The site on this target asks a binder to do two jobs at once. Its middle is greasy, built from isoleucines, a leucine and a tryptophan on two helices and the loops beside them, and it rewards side chains that shed water. Around that lie an arginine, a lysine, a glutamine and threonines, which lose their water at a cost unless the binder offers them a charge or a hydrogen bond. The target is a zinc ribbon domain-containing protein from Nitrososphaerota, possibly one domain of a longer chain. The binder is a nanobody.

Everything here is computed: the structures are predicted, and each verdict comes from a model's rating of the predicted interface, with no laboratory assay behind it.

Target sequence: MNTCKLCDNTVENKGKFCIYHNNALDNLNSSYVIWKNRVDYIEREQYLKTLLEISTTGTLIKQVIMDELGR

Starting nanobody: QVQLQESGGGLVQPGGSLRLSCAASGDTSNILVMGWYRQSPGKQRELVATITAANTRHHVYSVKGRFTISRENAKNAWYLQMNSLKPEDTGVYYCHAYDIHFEESWGQGTQVTVSS

Computed backbone of the complex, before any changes:
């Protein structure tokens, strides 16, 4: 199957996501690095759950978060 | 931007209690982490406690079991319940917030004095 796990777009290379969800995942990971440096006691799972509680977190980012959390 | 205003500071005897309040206004929907810091004379401002938008709490070791951070569901107020206060807890207490854009907001501070 050549379709993104999270939408109808074609996967990027041989991964599980299209370019749009891979970019969202990259942005999420970059933001987590910054977050961890400033809030060093927070673990990744708690950061992801916190972003889900914010209405302005982007839809693509919420989708990759939900995938990581198994939801 | 978020504007923060503390209240609830004062003079209290050792062993006493105070409840600090932080009121937030402006773009409060994007707040990720809400917190309290304190600064004693001649020392650097230090973290006391934080709470996230997902209700994950963190208290530094020196206040664990004595102080409790809490918040309103709407992210426009958070509190620090301070019990069993010690002279070492004396300082200016500041409320603090990080938003989704990693921008910080600080209150003006409220004085807490623990003295006989």
């Amino acid at each position: 199957m050549n379709t993104c796990k999270l939408c109808d777009n074609t996967v990027e290379n041989k991964g599980k996501f299209c370019i749009y969800h891979n970019n969202a995942l990259d942005n999420l990971n970059s933001s987590y690095v910054i977050w961890k440096n400033r809030v060093d006691y927070i673990e990744r799972e708690q950061y992801l759950k916190t972003l889900l509680e914010i209405s302005t977190t982007g839809t693509l980012i919420k989708q990759v978060i939900m995938d990581e959390l198994g939801r | 931007q978020v504007q923060l205003q503390e209240s609830g500071g004062g003079l209290v005897q050792p062993g006493g209690s105070l409840r600090l309040s932080c009121a937030a206004s402006g773009d409060t929907s994007n707040i990720l982490v809400m917190g309290w810091y304190r600064q004693s004379p001649g020392k650097q401002r230090e973290l006391v406690a934080t709470i996230t938008a997902a209700n994950t709490r963190h208290h530094v070791y020196s206040v664990k079991g004595r102080f409790t951070i809490s918040r309103e569901n709407a992210k426009n107020a958070w509190y620090l319940q301070m019990n069993s206060l010690k002279p070492e807890d004396t300082g200016v207490y500041y409320c603090h917030a990080y938003d989704i854009h990693f921008e910080e907001s600080w209150g003006q501070g409220t004085q807490v004095t623990v003295s006989s």

Numbering runs sequentially along each chain, so it is not a standard antibody scheme. In the starting design, CDR1 and CDR3 covered the greasy centre, where Leu32, Val33, Ile100 and Phe102 met target Trp35, Ile34, Leu51 and Ile54. CDR2 worked the polar side, with Thr50, Thr52 and Thr56 hydrogen-bonded to target Tyr41, Thr50 and Gln46. Each mutant was compared with the parent, the best design so far, and replaced it only if it was predicted to bind better.

## Trial 1: T50V/T52R/F102L

In the parent, binder Thr50 hydrogen-bonded to target Tyr41, and Thr52 to target Thr50. Phe102 lay against target Ser31, Ile34 and Trp35, while its backbone hydrogen-bonded to Arg38. The triple mutant was predicted to bind far worse, and the parent stayed. The model could not place the three new side chains reliably, so there are no new contacts to read. One plausible cost was Arg52, a long charged chain in place of a small one.

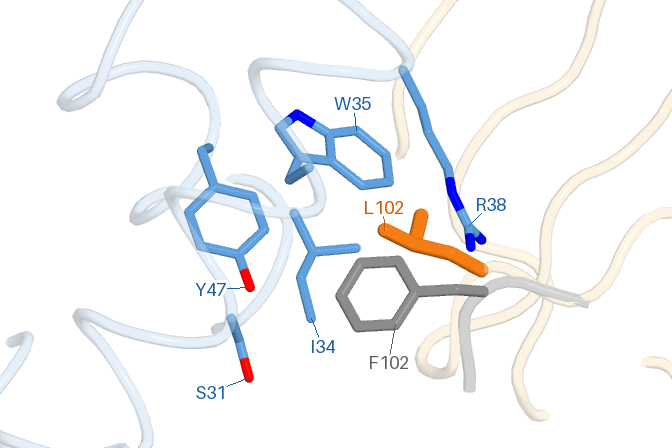
F102L, with the old side chain in gray, the new one in orange and target Ser31, Ile34, Trp35, Arg38 and Tyr47 in blue, laid onto the earlier design's pose. Here and below, any dashes link polar atoms that lie close in one sampled model; the description keeps to bonds found in a majority of the models.

## Trial 2: H58M/F102Y

Binder His58 rested on target Tyr41, and Phe102 filled the space by Ser31, Ile34 and Trp35. This mutant was expected to reduce affinity by a large margin, so neither swap was kept. Again the pose was too uncertain to give contacts. Tyrosine is phenylalanine plus a hydroxyl, and that polar group was probably unwelcome beside target Ile34 and Trp35.

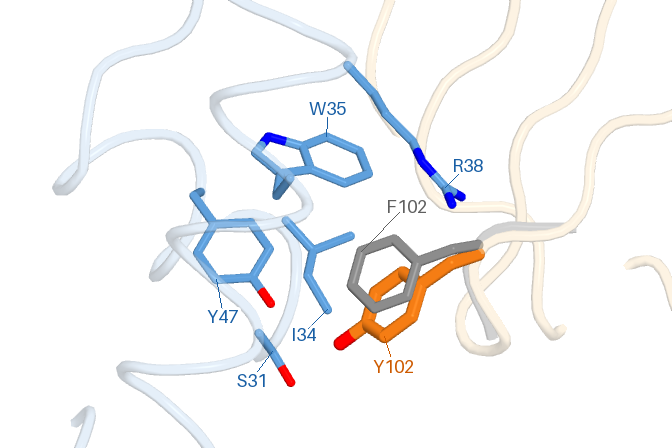
F102Y beside target Ser31, Ile34, Trp35, Arg38 and Tyr47, laid onto the earlier design's pose.

## Trial 3: S29P/T52S

Ser29 sat at the margin, only just reaching target Ile54. Thr52 both touched and hydrogen-bonded target Thr50. Computed binding went down sharply, and the parent was unchanged. No trustworthy contacts came out of the model. Proline stiffens a backbone, which may have disturbed the CDR1 loop, though the swap at 52 could also have contributed.

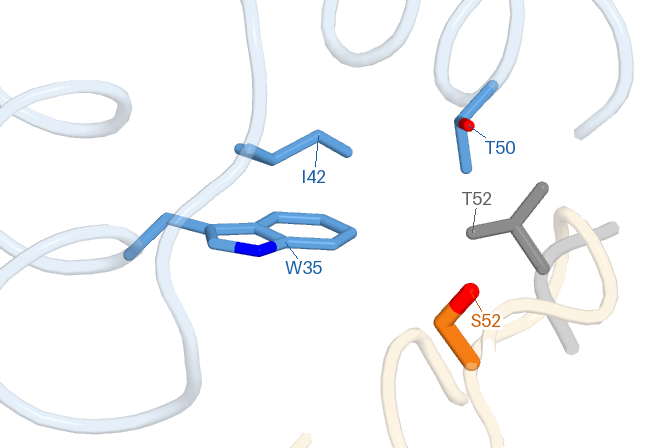
T52S near target Trp35, Ile42 and Thr50.

## Trial 4: N30S/L32Y

Asn30 hydrogen-bonded to target Thr56 and lay against it. Leu32 sat among target Trp35, Thr50 and Ile54. The double mutant was predicted to be deleterious, though less severely than the mutants before it, and the parent carried on. The new side chains had no dependable placement. Tyr32 is bulkier than leucine and carries a hydroxyl, which may have fitted poorly in a mostly greasy spot.

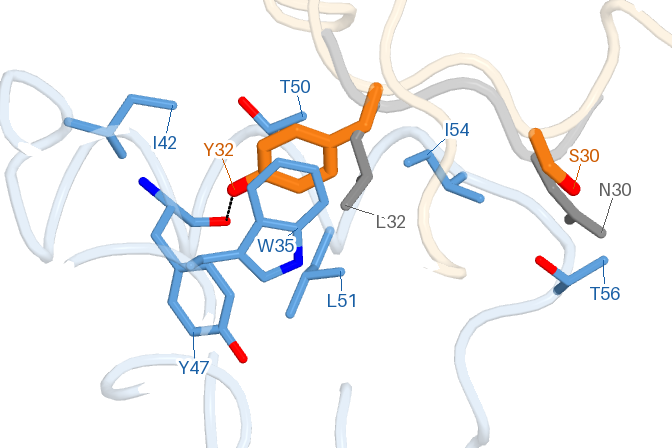
L32Y and N30S among target Trp35, Ile42, Tyr47, Thr50, Leu51, Ile54 and Thr56.

## Trial 5: A53G/A54M

These neighbours are both small. Ala53 came only marginally near target Thr50 and Glu53, while Ala54 rested on target Lys49 and Thr50. The pair was expected to hurt, and the parent stayed. The model was not sure enough of the new pose to show why. Methionine is much longer than alanine, so crowding at position 54 is a reasonable guess.

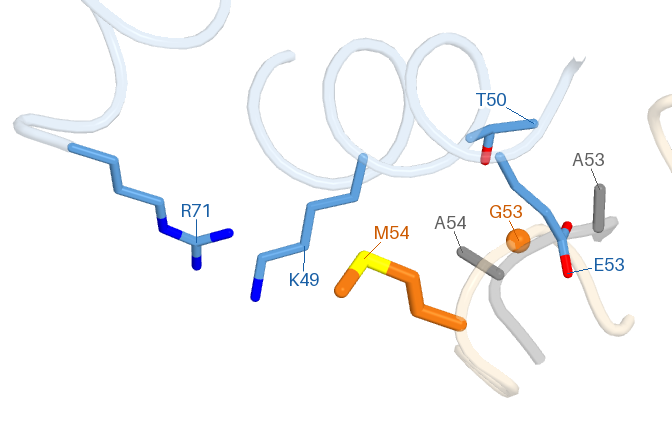
A54M and A53G near target Lys49, Thr50, Glu53 and Arg71.

## Trial 6: L32M/N55D/Y98L

Leu32 touched target Trp35, Thr50 and Ile54. Asn55 had no steady contact, and Tyr98 lay along target Arg38 and Val39. This mutant was predicted to bind far better, and all three swaps went into the new parent. Met32 kept the old contacts and added target Tyr47. Leu98 only grazed Arg38 and Val39, and Ala54 lost its contact with target Thr50. Glu104, itself unchanged, now formed a salt bridge with target Arg38. That pairing of opposite charges probably helped, but the trial cannot divide the gain among the swaps.

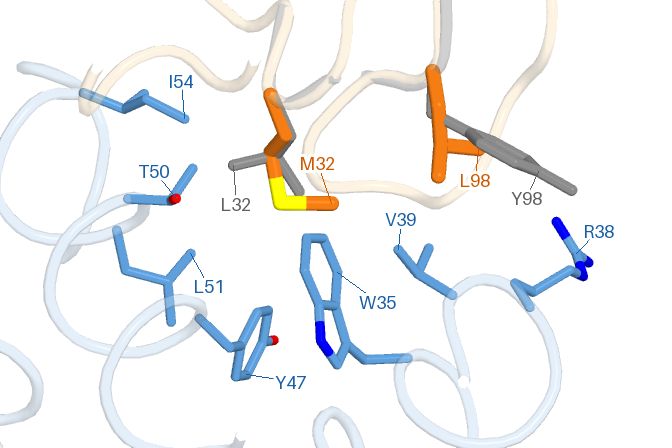
L32M and Y98L near target Trp35, Arg38, Val39, Tyr47, Thr50, Leu51 and Ile54.

## Trial 7: I100L/E104D

In the new parent, Ile100 rested on target Ile54 and Glu104 held its salt bridge to target Arg38. The double mutant was expected to enhance affinity further, and both swaps were carried forward. Leu100 still met Ile54, and Asp104 still paired with Arg38. Each swap was conservative: one greasy isomer for another, and one acid for a slightly shorter one. The contacts are the same as before and do not explain the gain.

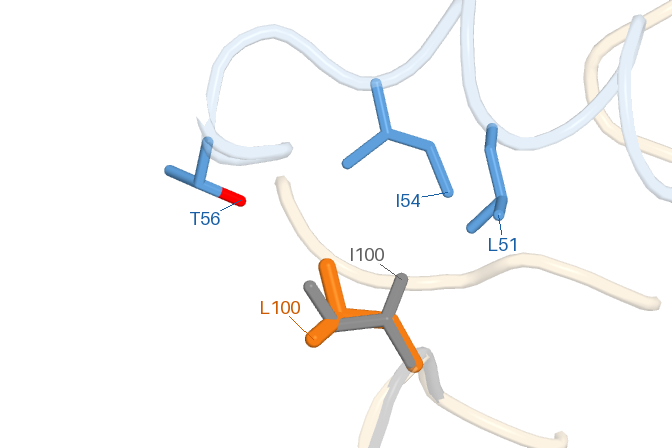
I100L near target Leu51, Ile54 and Thr56.

## Trial 8: T50D/T52S/D99N

Thr50 now lay against target Tyr41 without a hydrogen bond. Thr52 kept both its contact and its hydrogen bond to target Thr50, and Asp99 touched nothing steadily. Computed binding went down, so the parent held. Asp50 gained a hydrogen bond to Tyr41, but Ser52 kept only its hydrogen bond, and Asn30 lost its own to target Thr56. Those losses may have outweighed the one gain.

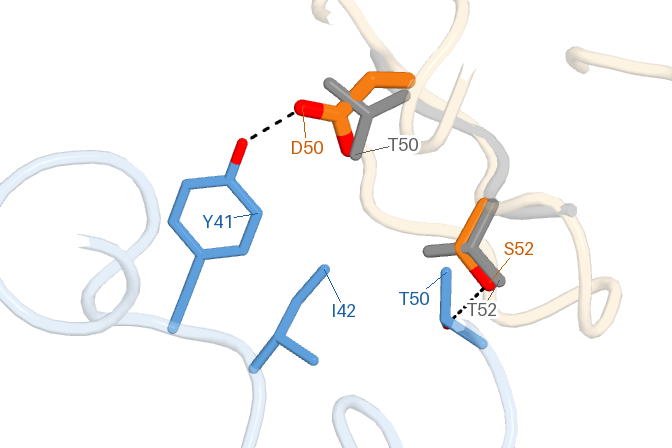
T52S and T50D near target Tyr41, Ile42 and Thr50.

## Trial 9: T56I/F102L

Binder Thr56 hydrogen-bonded to target Gln46. Phe102 covered target Ser31, Ile34 and Trp35, with its backbone bonded to Arg38. The mutant was predicted to be neutral, and the parent was kept. Ile56 lost the hydrogen bond but touched Gln46 and Lys49. Leu102 met Ile34, Trp35 and Arg38, without Ser31 or the backbone bond. Leu100 left Ile54, while Met32 reached Leu51 and Leu98 reached Trp35 and Arg38. The new greasy contacts may have roughly paid for the lost ones.

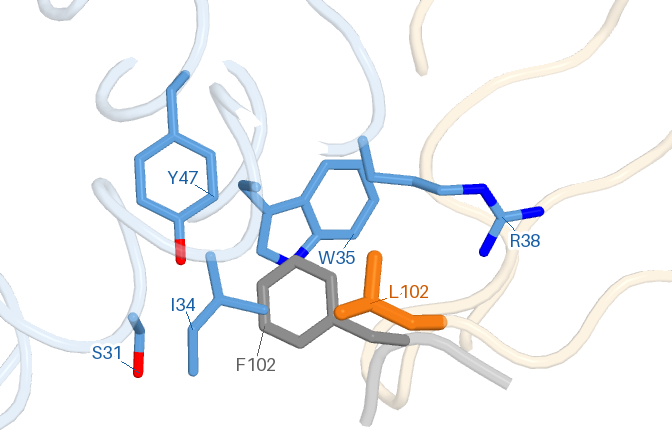
F102L near target Ser31, Ile34, Trp35, Arg38 and Tyr47.

## Trial 10: N30H/L100I/D104Y

Asn30 hydrogen-bonded to target Thr56, Leu100 lay on Ile54, and Asp104 held the salt bridge to Arg38. The triple mutant was predicted to bind worse and was dropped. Ile100 kept its contact, but His30 lost the hydrogen bond and only skimmed Ile54. Tyr104 was left with a faint touch on Arg38. Tyrosine has no negative charge to offer an arginine, which probably accounts for part of the drop.

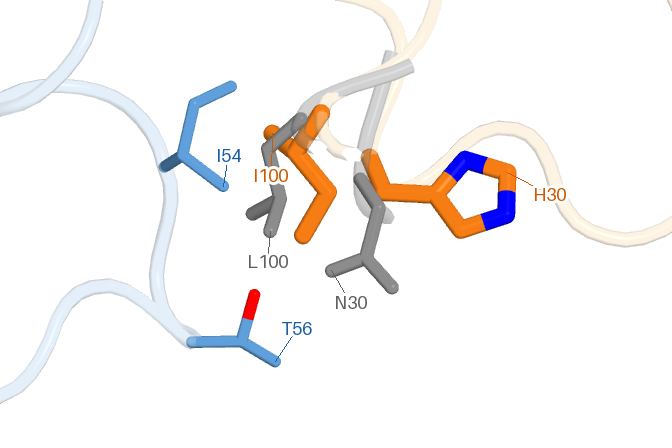
L100I and N30H near target Ile54 and Thr56.

## Trial 11: S29D/T52S

Ser29 just reached target Ile54, and Thr52 touched and hydrogen-bonded target Thr50. This mutant was expected to reduce affinity, and the parent remained. Asp29 came no closer to Ile54 than serine had. Ser52 kept the hydrogen bond but lost the contact beside it. Serine lacks threonine's methyl group, a likely part of the cost, though the new charge at 29 may also have mattered.

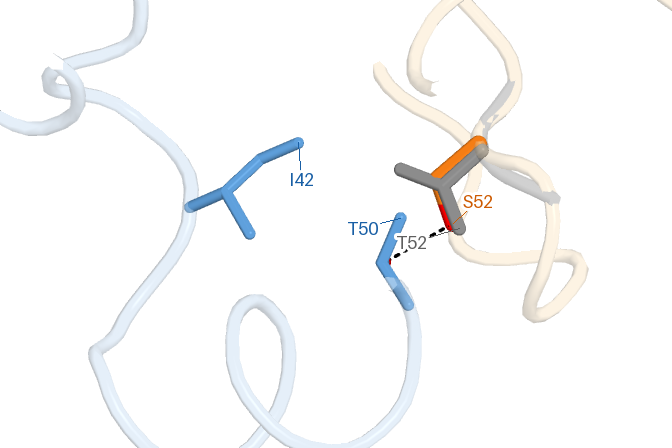
T52S near target Ile42 and Thr50.

## Trial 12: V33H/A54L/F102Y

Val33 lay against target Trp35, Ala54 against Lys49, and Phe102 against Ser31, Ile34 and Trp35. The mutant was predicted to be strongly deleterious, leaving the parent as it was. Its pose was too doubtful to interpret. Histidine and tyrosine both bring polar atoms towards the greasy centre, which may be the common fault, but Leu54 was changed alongside them.

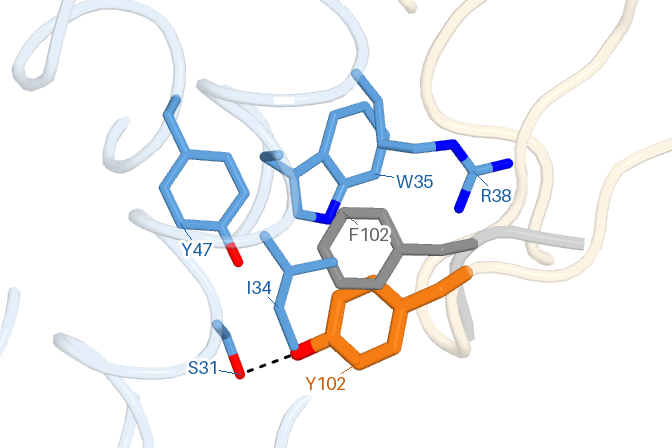
F102Y near target Ser31, Ile34, Trp35, Arg38 and Tyr47.

## Trial 13: T50I/M32F

Met32 sat among target Trp35, Thr50 and Ile54, and binder Thr50 rested on Tyr41. Computed binding went down, and neither swap was kept. Phe32 actually touched more of the target, adding Ile42, Tyr47 and Leu51, and Ile50 stayed on Tyr41. Ala53 and Leu98 gained contacts too. Yet Val33 lost Trp35 and Phe102 lost Ser31. The bulky ring may have pushed its neighbours out of place.

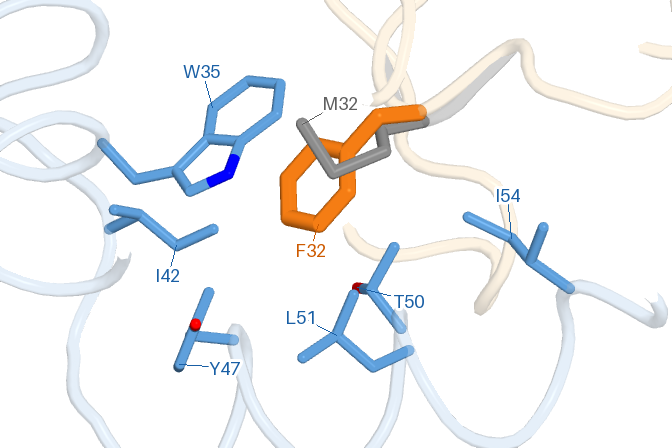
M32F near target Trp35, Ile42, Tyr47, Thr50, Leu51 and Ile54.

## Trial 14: T50W/T56K/L98I

Binder Thr50 lay on target Tyr41, Thr56 hydrogen-bonded to Gln46, and Leu98 skimmed Arg38 and Val39. The mutant was expected to hurt, so the parent stood. Trp50 spread over Val39, Tyr41 and Ile42, and its side chain hydrogen-bonded to the backbone of Asp40. Ile98 settled on Arg38, Met32 reached Leu51, and Val33 reached Val39. Lys56 still touched Gln46 but lost the hydrogen bond. That loss may have counted, but the contacts as a whole do not explain the result.

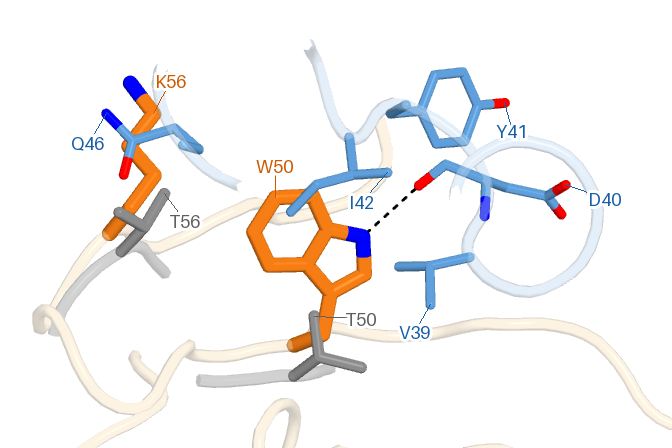
T50W and T56K near target Val39, Asp40, Tyr41, Ile42 and Gln46.

## Trial 15: T52Y/H58F/F102Q

Thr52 served target Thr50, His58 lay on Tyr41, and Phe102 covered Ser31, Ile34 and Trp35. Together the swaps were predicted to make binding far worse, and none was adopted. The side chain of Tyr52 bonded to the backbone of Tyr41 and Glu43 and touched Ile42 and Gln46. Asp55 and Arg57 also found polar partners. But Phe58 touched nothing, Gln102 kept only Trp35, Val33 lost Trp35, and Thr56 lost its bond to Gln46. A polar glutamine was probably a poor filler for the greasy centre.

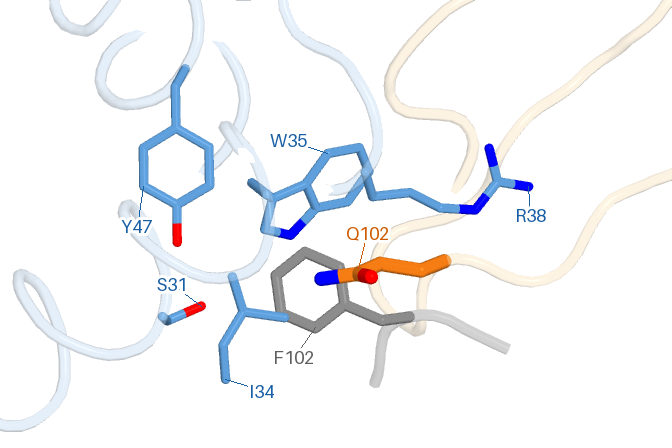
F102Q near target Ser31, Ile34, Trp35, Arg38 and Tyr47.

## Trial 16: T50R/L98F/D104Y

Binder Thr50 rested on target Tyr41, Leu98 skimmed Arg38 and Val39, and Asp104 paired with Arg38. This mutant was predicted to bind far worse, and the parent was retained. Arg50 touched Val39, and its side chain bonded to the backbone of Asp40. Phe98 lay on Trp35, Arg38 and Val39, and Val33 gained Val39. Leu100, however, lost Ile54, and Tyr104 touched Arg38 without a salt bridge. Losing that charge pair was probably costly.

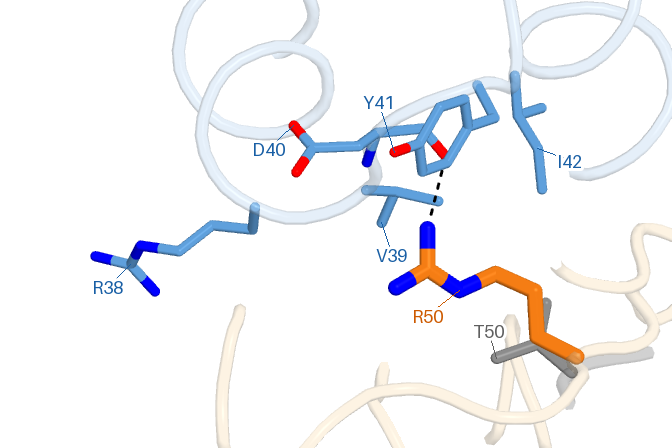
T50R near target Arg38, Val39, Asp40, Tyr41 and Ile42.

## Trial 17: T28I/M32L/L98F

Thr28 had no steady contact. Met32 sat among target Trp35, Thr50 and Ile54, and Leu98 skimmed Arg38 and Val39. The mutant was expected to reduce affinity greatly, and the parent did not change. Ile28 still touched nothing, Leu32 kept all three contacts, and Phe98 rested on Arg38. The one recorded loss was Leu100 from Ile54. The same loss appeared in the neutral mutant of trial 9, so the contacts do not account for so large a drop.

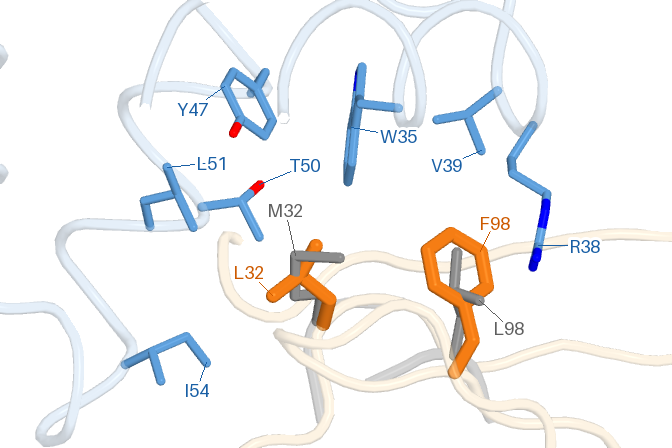
M32L and L98F near target Trp35, Arg38, Val39, Tyr47, Thr50, Leu51 and Ile54.

## Trial 18: N30F/L98W/F102L

Asn30 hydrogen-bonded to target Thr56, Leu98 skimmed Arg38 and Val39, and Phe102 covered Ser31, Ile34 and Trp35. The set was predicted to be highly deleterious and went no further. Phe30 touched Thr56 without the hydrogen bond. Trp98 lay broadly on Trp35, Arg38 and Val39, but Leu102 kept only Ile34 and lost its backbone bond. Met32 lost Thr50, and Leu100 lost Ile54. The wide new contact at 98 probably did not make up for the losses in the centre.

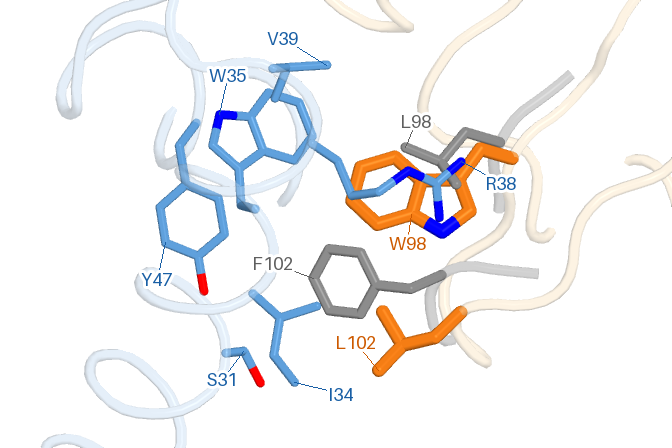
F102L and L98W near target Ser31, Ile34, Trp35, Arg38, Val39 and Tyr47.

## Trial 19: T50N/T52N

Binder Thr50 lay on target Tyr41, while Thr52 touched and hydrogen-bonded target Thr50. Computed binding went down by a large margin, and the parent kept its place. Asn52 preserved both interactions. Asn50 swapped its contact with Tyr41 for a hydrogen bond, and Leu47 also came away from that ring. Met32 gained Leu51 and Leu98 gained Arg38. Weaker cover over Tyr41 may have contributed, though it seems a small cause for so large a fall.

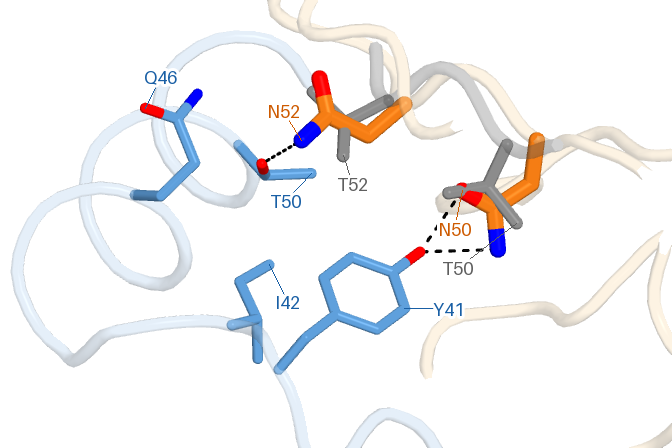
T52N and T50N near target Tyr41, Ile42, Gln46 and Thr50.

## The design that came through

The best design was the mutant from trial 7, which carries L32M/N55D/Y98L/I100L/E104D relative to the start. It was predicted to bind far better than the starting nanobody, with moderate confidence in its interface.

Final nanobody: QVQLQESGGGLVQPGGSLRLSCAASGDTSNIMVMGWYRQSPGKQRELVATITAADTRHHVYSVKGRFTISRENAKNAWYLQMNSLKPEDTGVYYCHALDLHFEDSWGQGTQVTVSS

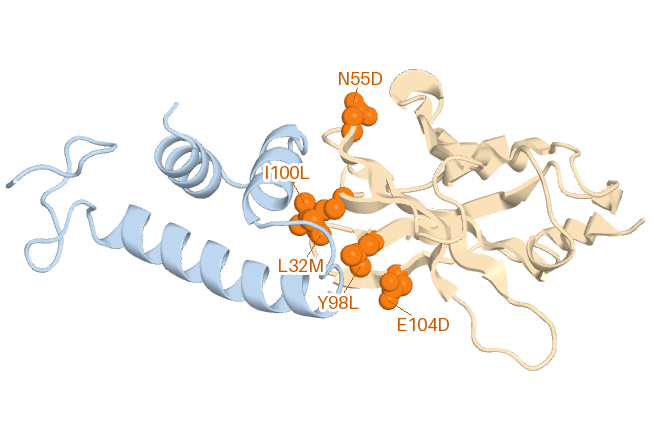
The whole final complex, with the target in pale blue, the binder in pale orange and the side chains that differ from the start as orange spheres.

## What this target wants from a binder

The predictions favor a greasy centre. Position 102 carries much of it, against target Ser31, Ile34 and Trp35, and phenylalanine is the safest choice. Leucine there was neutral once but sat in two mutants predicted to be far worse. Tyrosine and glutamine appeared only in far worse ones. Position 32 favors a flexible, unbranched methionine, and the aromatic side chains tried there came with losses. Val33 and a leucine at 100 complete the patch. Position 98 seems best left to a modest leucine, since larger aromatics gained contact without any predicted benefit.

Target Arg38 wants an acid at position 104. Both improved designs had that salt bridge, and both mutants with tyrosine there were predicted to be worse.

On the polar side, the predictions favor keeping threonine at 50 and 52, facing target Tyr41 and Thr50: every mutant that changed either one was expected to lose affinity. Asn30 and Thr56 supply hydrogen bonds to target Thr56 and Gln46, though isoleucine at 56 was tolerated once. Ala54 should probably stay small beside Lys49.

Most swaps were tested in company, so these are leanings and not isolated effects. The broadest caution is that extra contacts alone did not predict success. New side chains need to leave the central patch and the Arg38 salt bridge undisturbed.